Minibinder design against a Saprospira Nudix hydrolase domain-containing protein

The target is a Nudix hydrolase domain-containing protein from Saprospira.

Target sequence: MTSFHLGVGAIICSSDQQLFFVQQKDETYPLPQWRLALSVWGGAVEAEDESPEIALYRELQEELRWQPEQPPIFIGQFKIKSVQEFELCLFKIILPKEELEQLAQQPVYEGYGRLLDAESLQKYSWVWDLGTVIYQEIIEKGPKG

Starting minibinder sequence: MKKKKYILKKGDLMALIISLAKEAEEFTEEKKEEYKDLIEILIENKDYKEVFEEAKKEYGEDKFKKLEELIEEYQ

Modelled complex:
């Protein structure tokens, strides 16, 4: 049974949090308010996923054809109140800057990949109105997580 | 530039269903072609029926009656 009340998402960033690798929805995304908006890498937890972390690895494989060697850092589970209400298990994936830059040069398989600094992240809309959660929990808290 | 297929993940599909249901309450003839295109995207996703049933279960069947009528008229 698929849970539409629970999702997973990851921000991929450098250890000094100078750079963030995020998804951007393209111009043809069916929901007009979120065309060109930013998103985390992720999606809904499905019935066959044994845990949120397993769901995240599945989504990373689908969207990036890639998985981190170090475990993602679990940030927390947050209630998202947007066009629908759901809970998001948010993760952070930290890479050395060179690995992050190399990852950002590879093809992405959903939307566009964007390598942005923290100031630039604030200039975009976010799908699911995630901008506040991302800013408060990832950017403001920084590496202290 | 309409593409006949747009594959959505289940979360995005749920968002589309909810958004279309809300817009169905305010349906106008001016929006008829755009609405048809979005309904076509919706029903051509393989997970459409599963996600729609979950949306009705979660948010109440009454909220989706108008959208269901429009989908039936499209088909």
């Amino acid at each position: 049974m698929t849970s539409f009340h629970l999702g997973v998402g990851a921000i991929i960033c450098s250890s000094d949090q100078q750079l963030f690798f995020v998804q951007q929805k393209d111009e043809t995304y069916p929901l007009p308010q979120w065309r060109l908006a930013l998103s985390v890498w992720g999606g809904a937890v499905e019935a066959e996923d044994e845990s949120p972390e397993i769901a995240l690895y599945r989504e990373l494989q689908e969207e990036l054809r890639w998985q981190p060697e170090q475990p993602p850092i679990f940030i927390g589970q947050f209630k998202i109140k947007s066009v629908q209400e759901f809970e998001l298990c948010l993760f952070k994936i930290i890479l050395p800057k060179e690995e992050l830059e190399q990852l950002a040069q590879q093809p992405v398989y959903e939307g566009y990949g964007r390598l942005l600094d923290a100031e630039s992240l604030q200039k975009y809309s976010w799908v699911w109105d995630l901008g506040t959660v991302i800013y408060q929990e990832i950017i403001e808290k920084g590496p202290k997580g | 530039m309409k593409k006949k297929k747009y594959i959505l993940k289940k979360g995005d599909l749920m968002a589309l269903i909810i958004s279309l249901a809300k817009e169905a309450e305010e349906f106008t003839e001016e929006k008829k072609e755009e609405y048809k295109d979005l309904i076509e995207i919706l029903i051509e996703n393989k997970d459409y029926k599963e996600v729609f049933e979950e949306a009705k279960k979660e948010y109440g069947e009454d909220k989706f009656k108008k959208l269901e009528e429009l989908i039936e008229e499209y088909q």

All structures and binding outcomes here come from computer prediction, and none is measured.

Candidate 1. V51Y+Y59N changes the binder's third helix, where neither old residue has a known partner because the starting design has no reliable pose. With the pair in place, predicted binding falls. The variant has no reliable pose either, so contacts cannot explain the drop, and the start remains the running best.

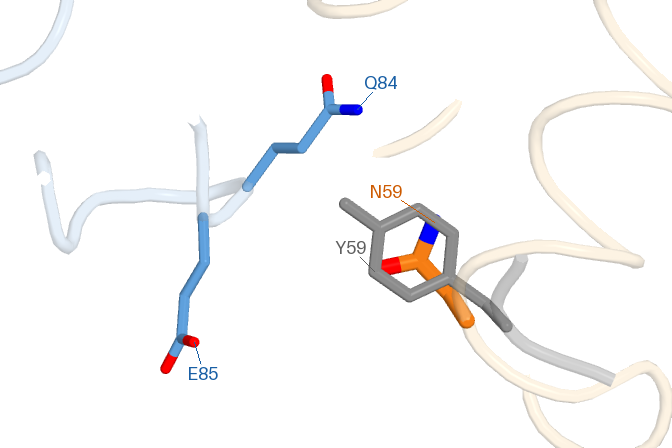
Y59N beside target Q84 and E85, with the old side chain in gray, the new one in orange and target residues in blue. Throughout, dashed lines are the polar contacts of just the one model drawn; the text counts only contacts that most of the models share.

Candidate 2. K9F+V51T puts an aromatic ring in the binder's N-terminal loop and a hydroxyl on its third helix, again with no known contacts to lose. The model suggests that this leaves affinity lower than before. The binder's placement is still uncertain, and both replacements are dropped.

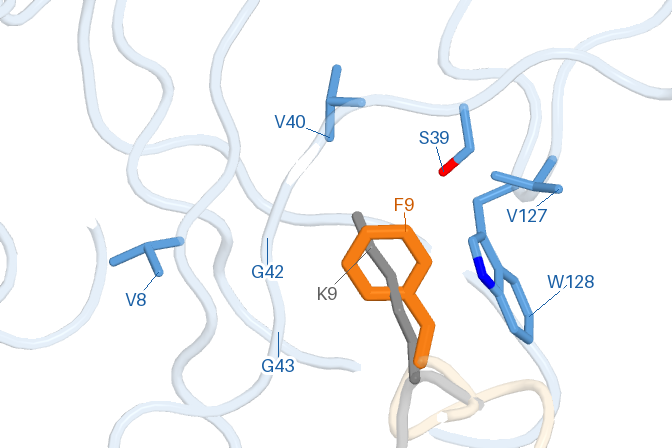
K9F near target V8, S39, V40 and W128, with the old binder laid onto the new pose.

Candidate 3. K9E+A15F+L38M reverses a loop charge, enlarges a side chain on the first helix and swaps a hydrophobic one on the second, all at positions with no assigned partners. The prediction places it below the running best. No dependable pose emerges to show which replacement is responsible.

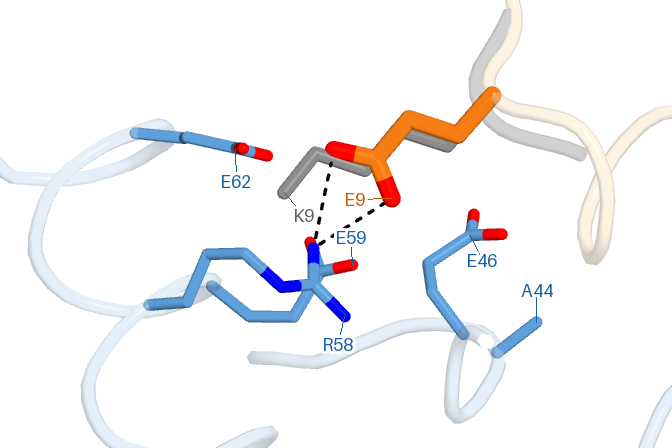
K9E near target E46, R58, E59 and E62, with the old binder laid onto the new pose.

Candidate 4. I7N+D47Y makes a loop residue polar and trades an acid on the third helix for tyrosine, neither having known contacts beforehand. In a word, the predicted result is better. The binder now has a credible pose, in which N7 grazes target E110 and Y47 hydrogen bonds to target E46. A hydroxyl plausibly suits that glutamate better than a like-charged aspartate, though neither replacement is tested alone. Both are carried forward.

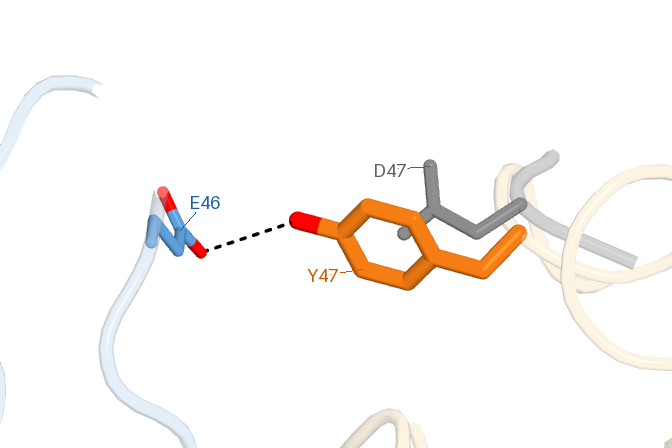
D47Y with target E46.

Candidate 5. Y6L+K10F replaces two residues at the interface. Binder Y6 lies against the target's D26, T28, Y29 and P30, hydrogen bonding to D26, T28 and the backbone of T28 and Y29, while binder K10 rests on target F4. The pair is likely a major setback. The pose becomes unreliable, perhaps because leucine cannot make tyrosine's side-chain hydrogen bonds, although K10F may share the blame.

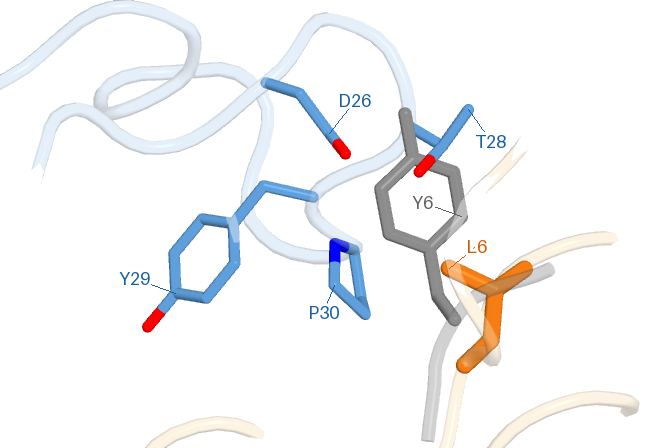
Y6L with target D26, T28, Y29 and P30.

Candidate 6. Y6F removes only the hydroxyl from the tyrosine that bonds to the target loop around D26 and T28. The variant is predicted to bind worse. It has no dependable pose even though the ring survives, which suggests that the hydroxyl helps fix the binder in place. Y6 stays.

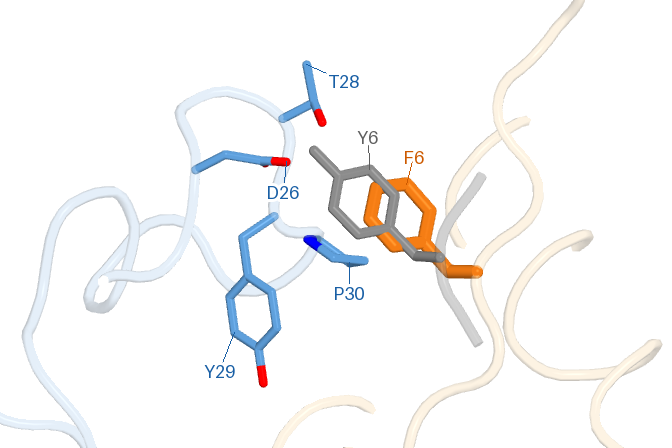
Y6F with target D26, T28, Y29 and P30.

Candidate 7. G11N+V51S changes a first-helix glycine that just reaches target W128 and a valine that sits against target F4. With both in place, predicted binding stays about level. N11 packs against W128 and makes a backbone hydrogen bond with target Q84, and S51 still meets F4. Binder K46 gains a salt bridge to target E46, but binder D12 loses one to target K25 and binder E58 loses its hydrogen bond to target H5. Gains and losses may cancel, and the pair is not kept.

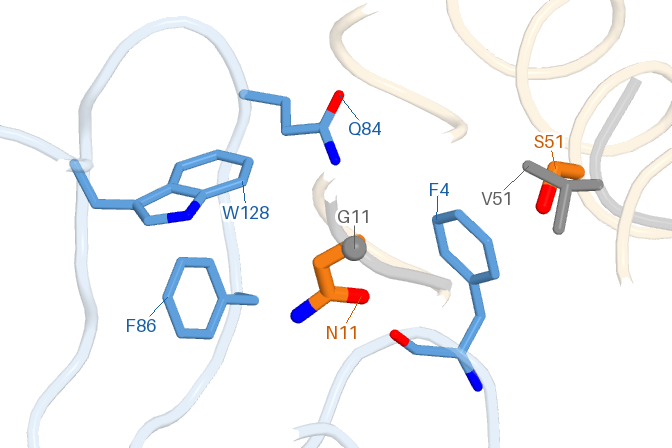
G11N+V51S with target F4, Q84, F86 and W128.

Candidate 8. Y6Q puts a flexible amide in place of the tyrosine that lies along target D26, T28, Y29 and P30. The model suggests that it leaves affinity far lower than before. The pose is again uncertain. Taken with Y6F, this implies that the site needs the ring and its hydroxyl together, since neither a bare ring nor this polar side chain substitutes.

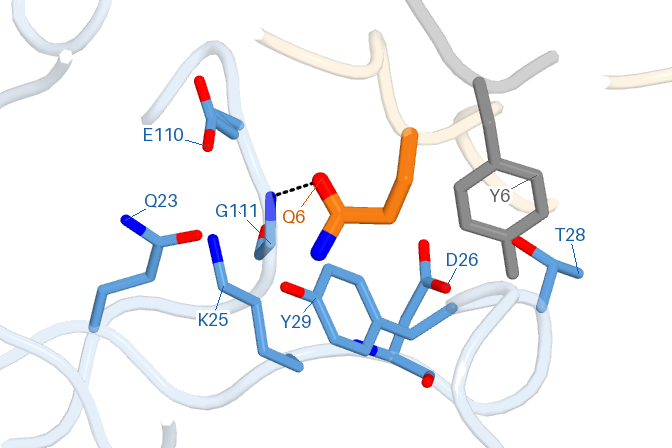
Y6Q near target K25, D26, T28, Y29 and E110.

Candidate 9. I18N+V51K replaces a first-helix isoleucine that brushes target V83 and Q84, along with the valine on target F4. The computed result is roughly level with the running best. N18 packs and hydrogen bonds with Q84, while K51 finds no lasting partner. The pose shifts: binder K5 reaches target T28 and binder D12 bonds to the backbone of target A44, but binder Y6 loses its bonds to D26 and T28, and binder K9 nears the like-charged target R58. This looks like an even trade, and it is not carried forward.

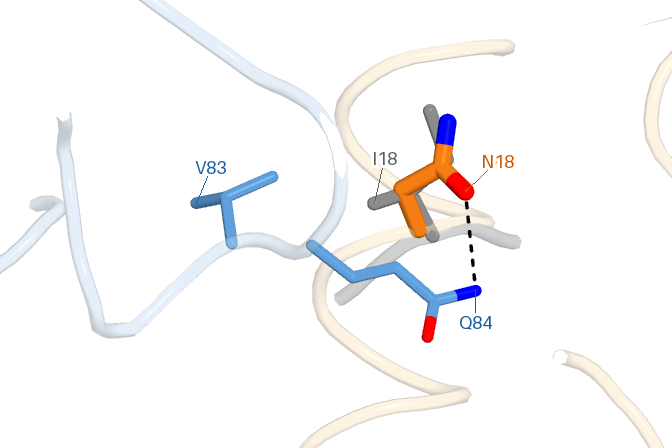
I18N with target V83 and Q84, with the old binder laid onto the new pose.

Candidate 10. E54Q neutralizes a third-helix glutamate that leans on target F4. The prediction, in a word, is better. Q54 keeps that contact and binder E58 now packs against target H5, although binder D12 loses its salt bridge to target K25. A neutral amide is probably easier than a charge to hold against a phenyl ring. E54Q joins the running best.

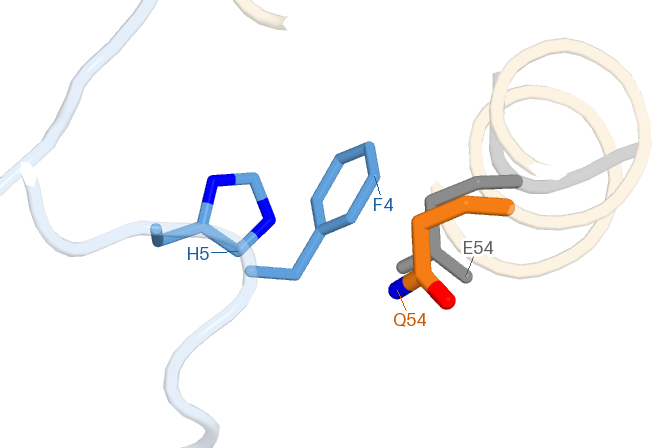
E54Q with target F4 and H5.

Candidate 11. E26N alters a residue on the binder's first helix that makes no sustained contact with the target. It is likely a setback. N26 also stays clear of the target. Binder D12 gains packing with target L31, but binder A15 loses target W128 and binder E58 loses its packing on target H5. The effect seems indirect, perhaps because asparagine supports a helix less well than glutamate, and E26 stays.

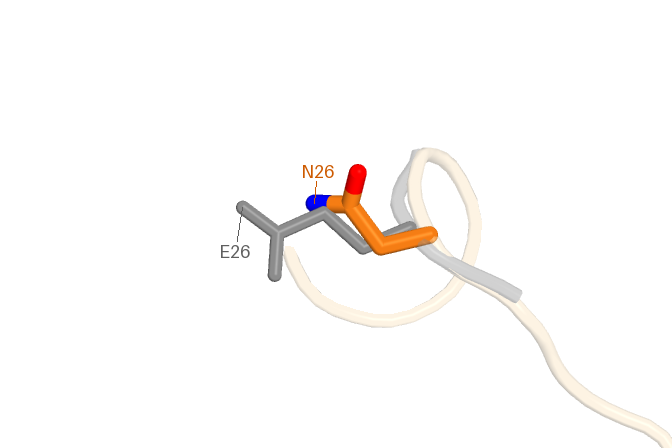
E26N, with the old binder laid onto the new pose and no target residue close enough to draw.

Candidate 12. S19N lengthens a small polar residue on the first helix that has no regular partner on the target. The modelled interface binds better. N19 lightly touches target L31 and Q33, and binder D12 gains packing with L31. The extra reach may help at the rim of the site, but such faint contacts explain little, and the same D12 gain did not help E26N. S19N is carried forward.

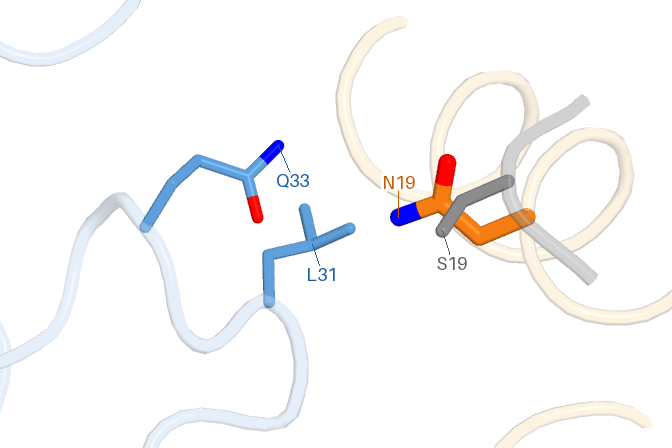
S19N with target L31 and Q33.

Candidate 13. L8I+K10S+A15G changes a leucine that packs against target Y29 and P30, a lysine lying on target F4 and A44, and an alanine against target L31. With all three in place, predicted binding falls sharply. No trustworthy pose remains. Altered branching, a shorter side chain and a helix-loosening glycine could each weaken the packing, and their effects cannot be separated.

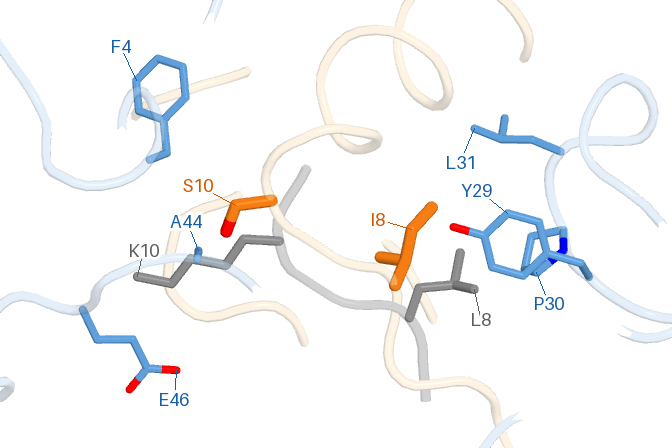
L8I and K10S among target F4, Y29, P30, L31, A44 and E46.

Candidate 14. Y6F+A15L+V51F removes the hydroxyl from binder Y6, which bonds to the target's D26 loop and now also touches target E110, and enlarges the residues facing target L31 and F4. The model suggests that affinity ends up far lower than before. The pose is unreliable, as it is with Y6F alone. The larger side chains may add crowding, but they evidently do not make up for the hydroxyl.

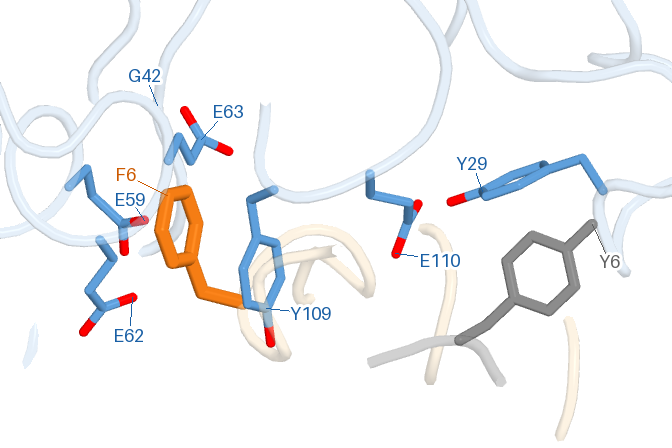
Y6F near target Y29, E59, E62, E63, Y109 and E110, with the variant laid onto the earlier design's pose.

Candidate 15. K3Y places an aromatic ring near the binder's N-terminus, where the lysine has no persistent target contact. The prediction puts it far below the running best. Y3 packs against target T28 and hydrogen bonds to target R35, and binder K9 meets target E59. However, binder Y6 loses its bond to the T28 backbone, binder D12 leaves target W34 and nears the like-charged target E110, and binder I18 leaves target Q84. The new contacts seem to pull the binder out of a better arrangement, so K3 stays.

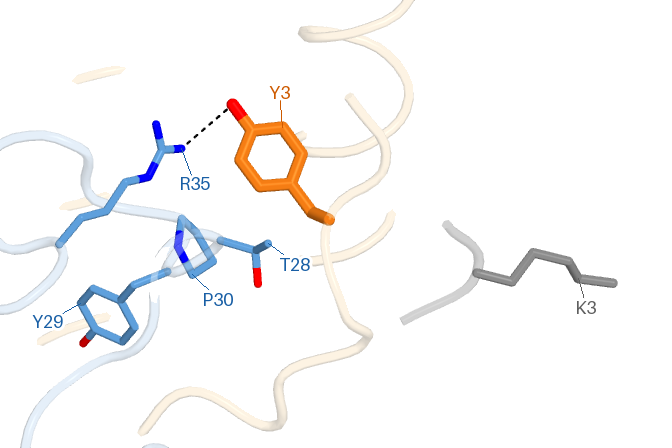
K3Y with target T28, Y29, P30 and R35, with the old binder laid onto the new pose.

Candidate 16. K4T shortens a binder loop lysine that forms a salt bridge with target D26. The predicted result is much worse. T4 holds no contact, and binder K9 loses its packing against target E63. Threonine has neither the charge nor the reach for D26, so the salt bridge probably helps secure this loop. K4 stays.

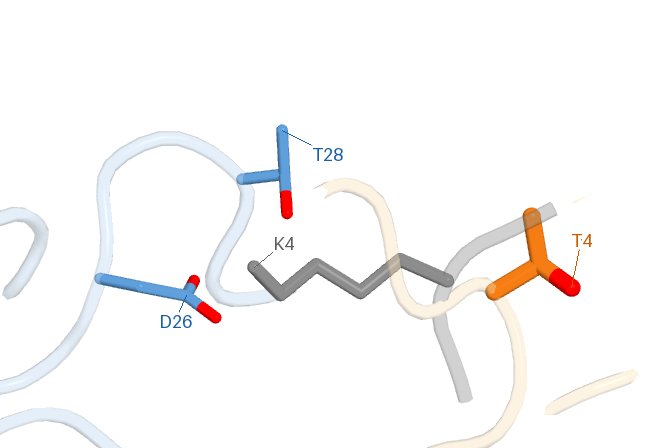
K4T with target D26 and T28.

Candidate 17. K31S replaces a binder loop lysine that does not engage the target. It is likely a setback. S31 makes no contact either. Binder K4 gains a hydrogen bond to target T28, while binder D12 and I18 lose their packing against target W34 and Q84, respectively. The contacts do not show how this distant replacement acts, and it is dropped.

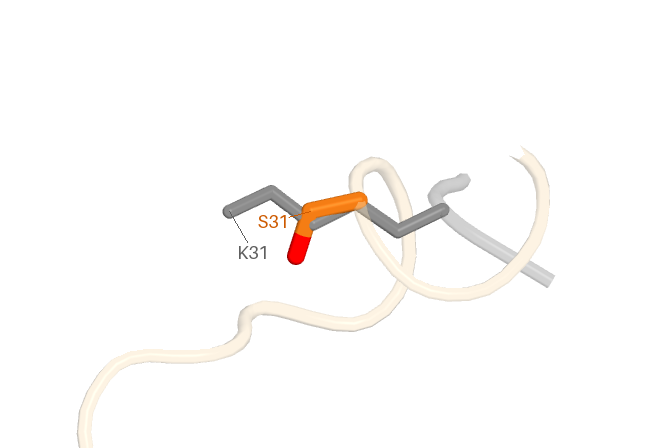
K31S, with no target residue close enough to draw.

Candidate 18. Y59Q replaces a third-helix tyrosine that only skims target Q84. The variant is predicted to bind about the same. Q59 gives up that contact, which presumably contributes little, and the running best is unchanged.

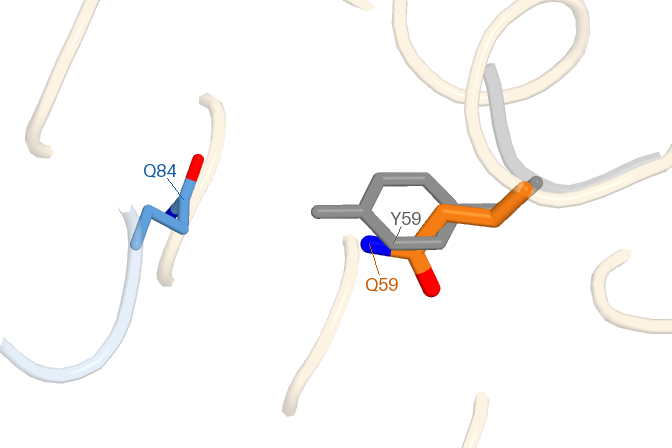
Y59Q with target Q84.

Candidate 19. G11R+F27Y+Y74F puts a long side chain on the glycine position that grazes target Q84 and W128, and swaps aromatics in a binder loop and the fourth helix, neither in regular contact with the target. With these in place, predicted binding rises. R11 hydrogen bonds to target H5 and the backbone of target F4, and packs against target F86 and W128, while Y27 and F74 remain off the interface. Arginine can lie along aromatic rings and donate hydrogen bonds at its tip, which would suit this site, but no variant isolates it. All three are kept.

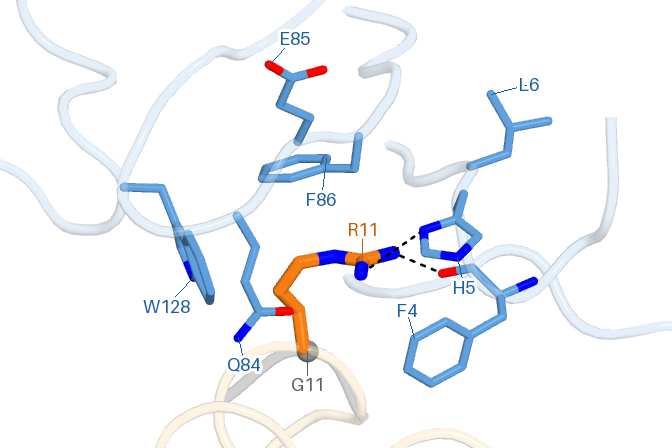
G11R with target F4, H5, Q84, F86 and W128.

The best design overall is candidate 19, which carries I7N+G11R+S19N+F27Y+D47Y+E54Q+Y74F. It is predicted to bind far better than the start, and its modelled interface is well defined.

Final sequence: MKKKKYNLKKRDLMALIINLAKEAEEYTEEKKEEYKDLIEILIENKYYKEVFEQAKKEYGEDKFKKLEELIEEFQ

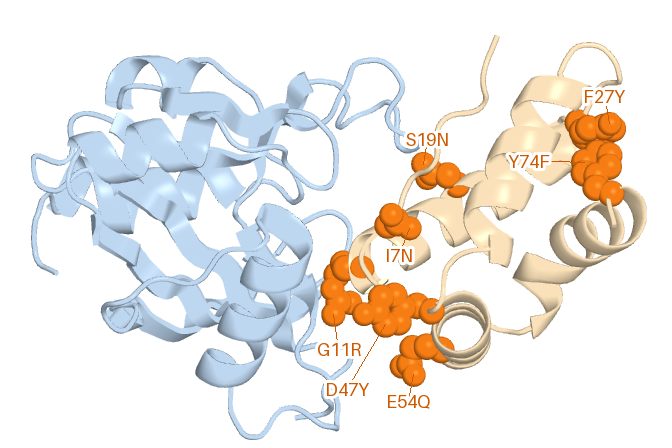
The whole final complex, with the target in pale blue, the binder in pale orange and side chains that differ from the start as orange spheres.

The predictions favor an interface carried mainly by the binder's N-terminal loop and the start of its first helix. The best-supported needs are tyrosine at position 6, for packing and hydrogen bonding along the target's D26 to P30 loop, and a long positive side chain at 4 for target D26. In the final model, lysines at 9 and 10 also meet target acids, with K9 pairing with E59, E62 and E63, and K10 with E46. Binder D12 hydrogen bonds to target Y29 and W128, and binder N7 makes a backbone hydrogen bond with target E110.

The target's nonpolar surfaces appear to suit hydrophobic or neutral partners. Binder L8, L38 and I41 cover target P30, the small binder A15 fits against target L31, W34 and W128, and binder M14, V51 and Q54 surround target F4. The predictions also favor a neutral amide over an acid at binder position 54, asparagine at 19 and, as parts of combined replacements, tyrosine at 47 facing target E46 and arginine at 11 against target F86 and W128.

They disfavor losing either the ring or the hydroxyl of binder Y6, removing the K4 salt bridge, adding tyrosine at 3, and changing L8, K10 and A15 together as in candidate 13. Binder positions away from the interface also need care, since E26N and K31S each lower predicted binding without holding any contact with the target.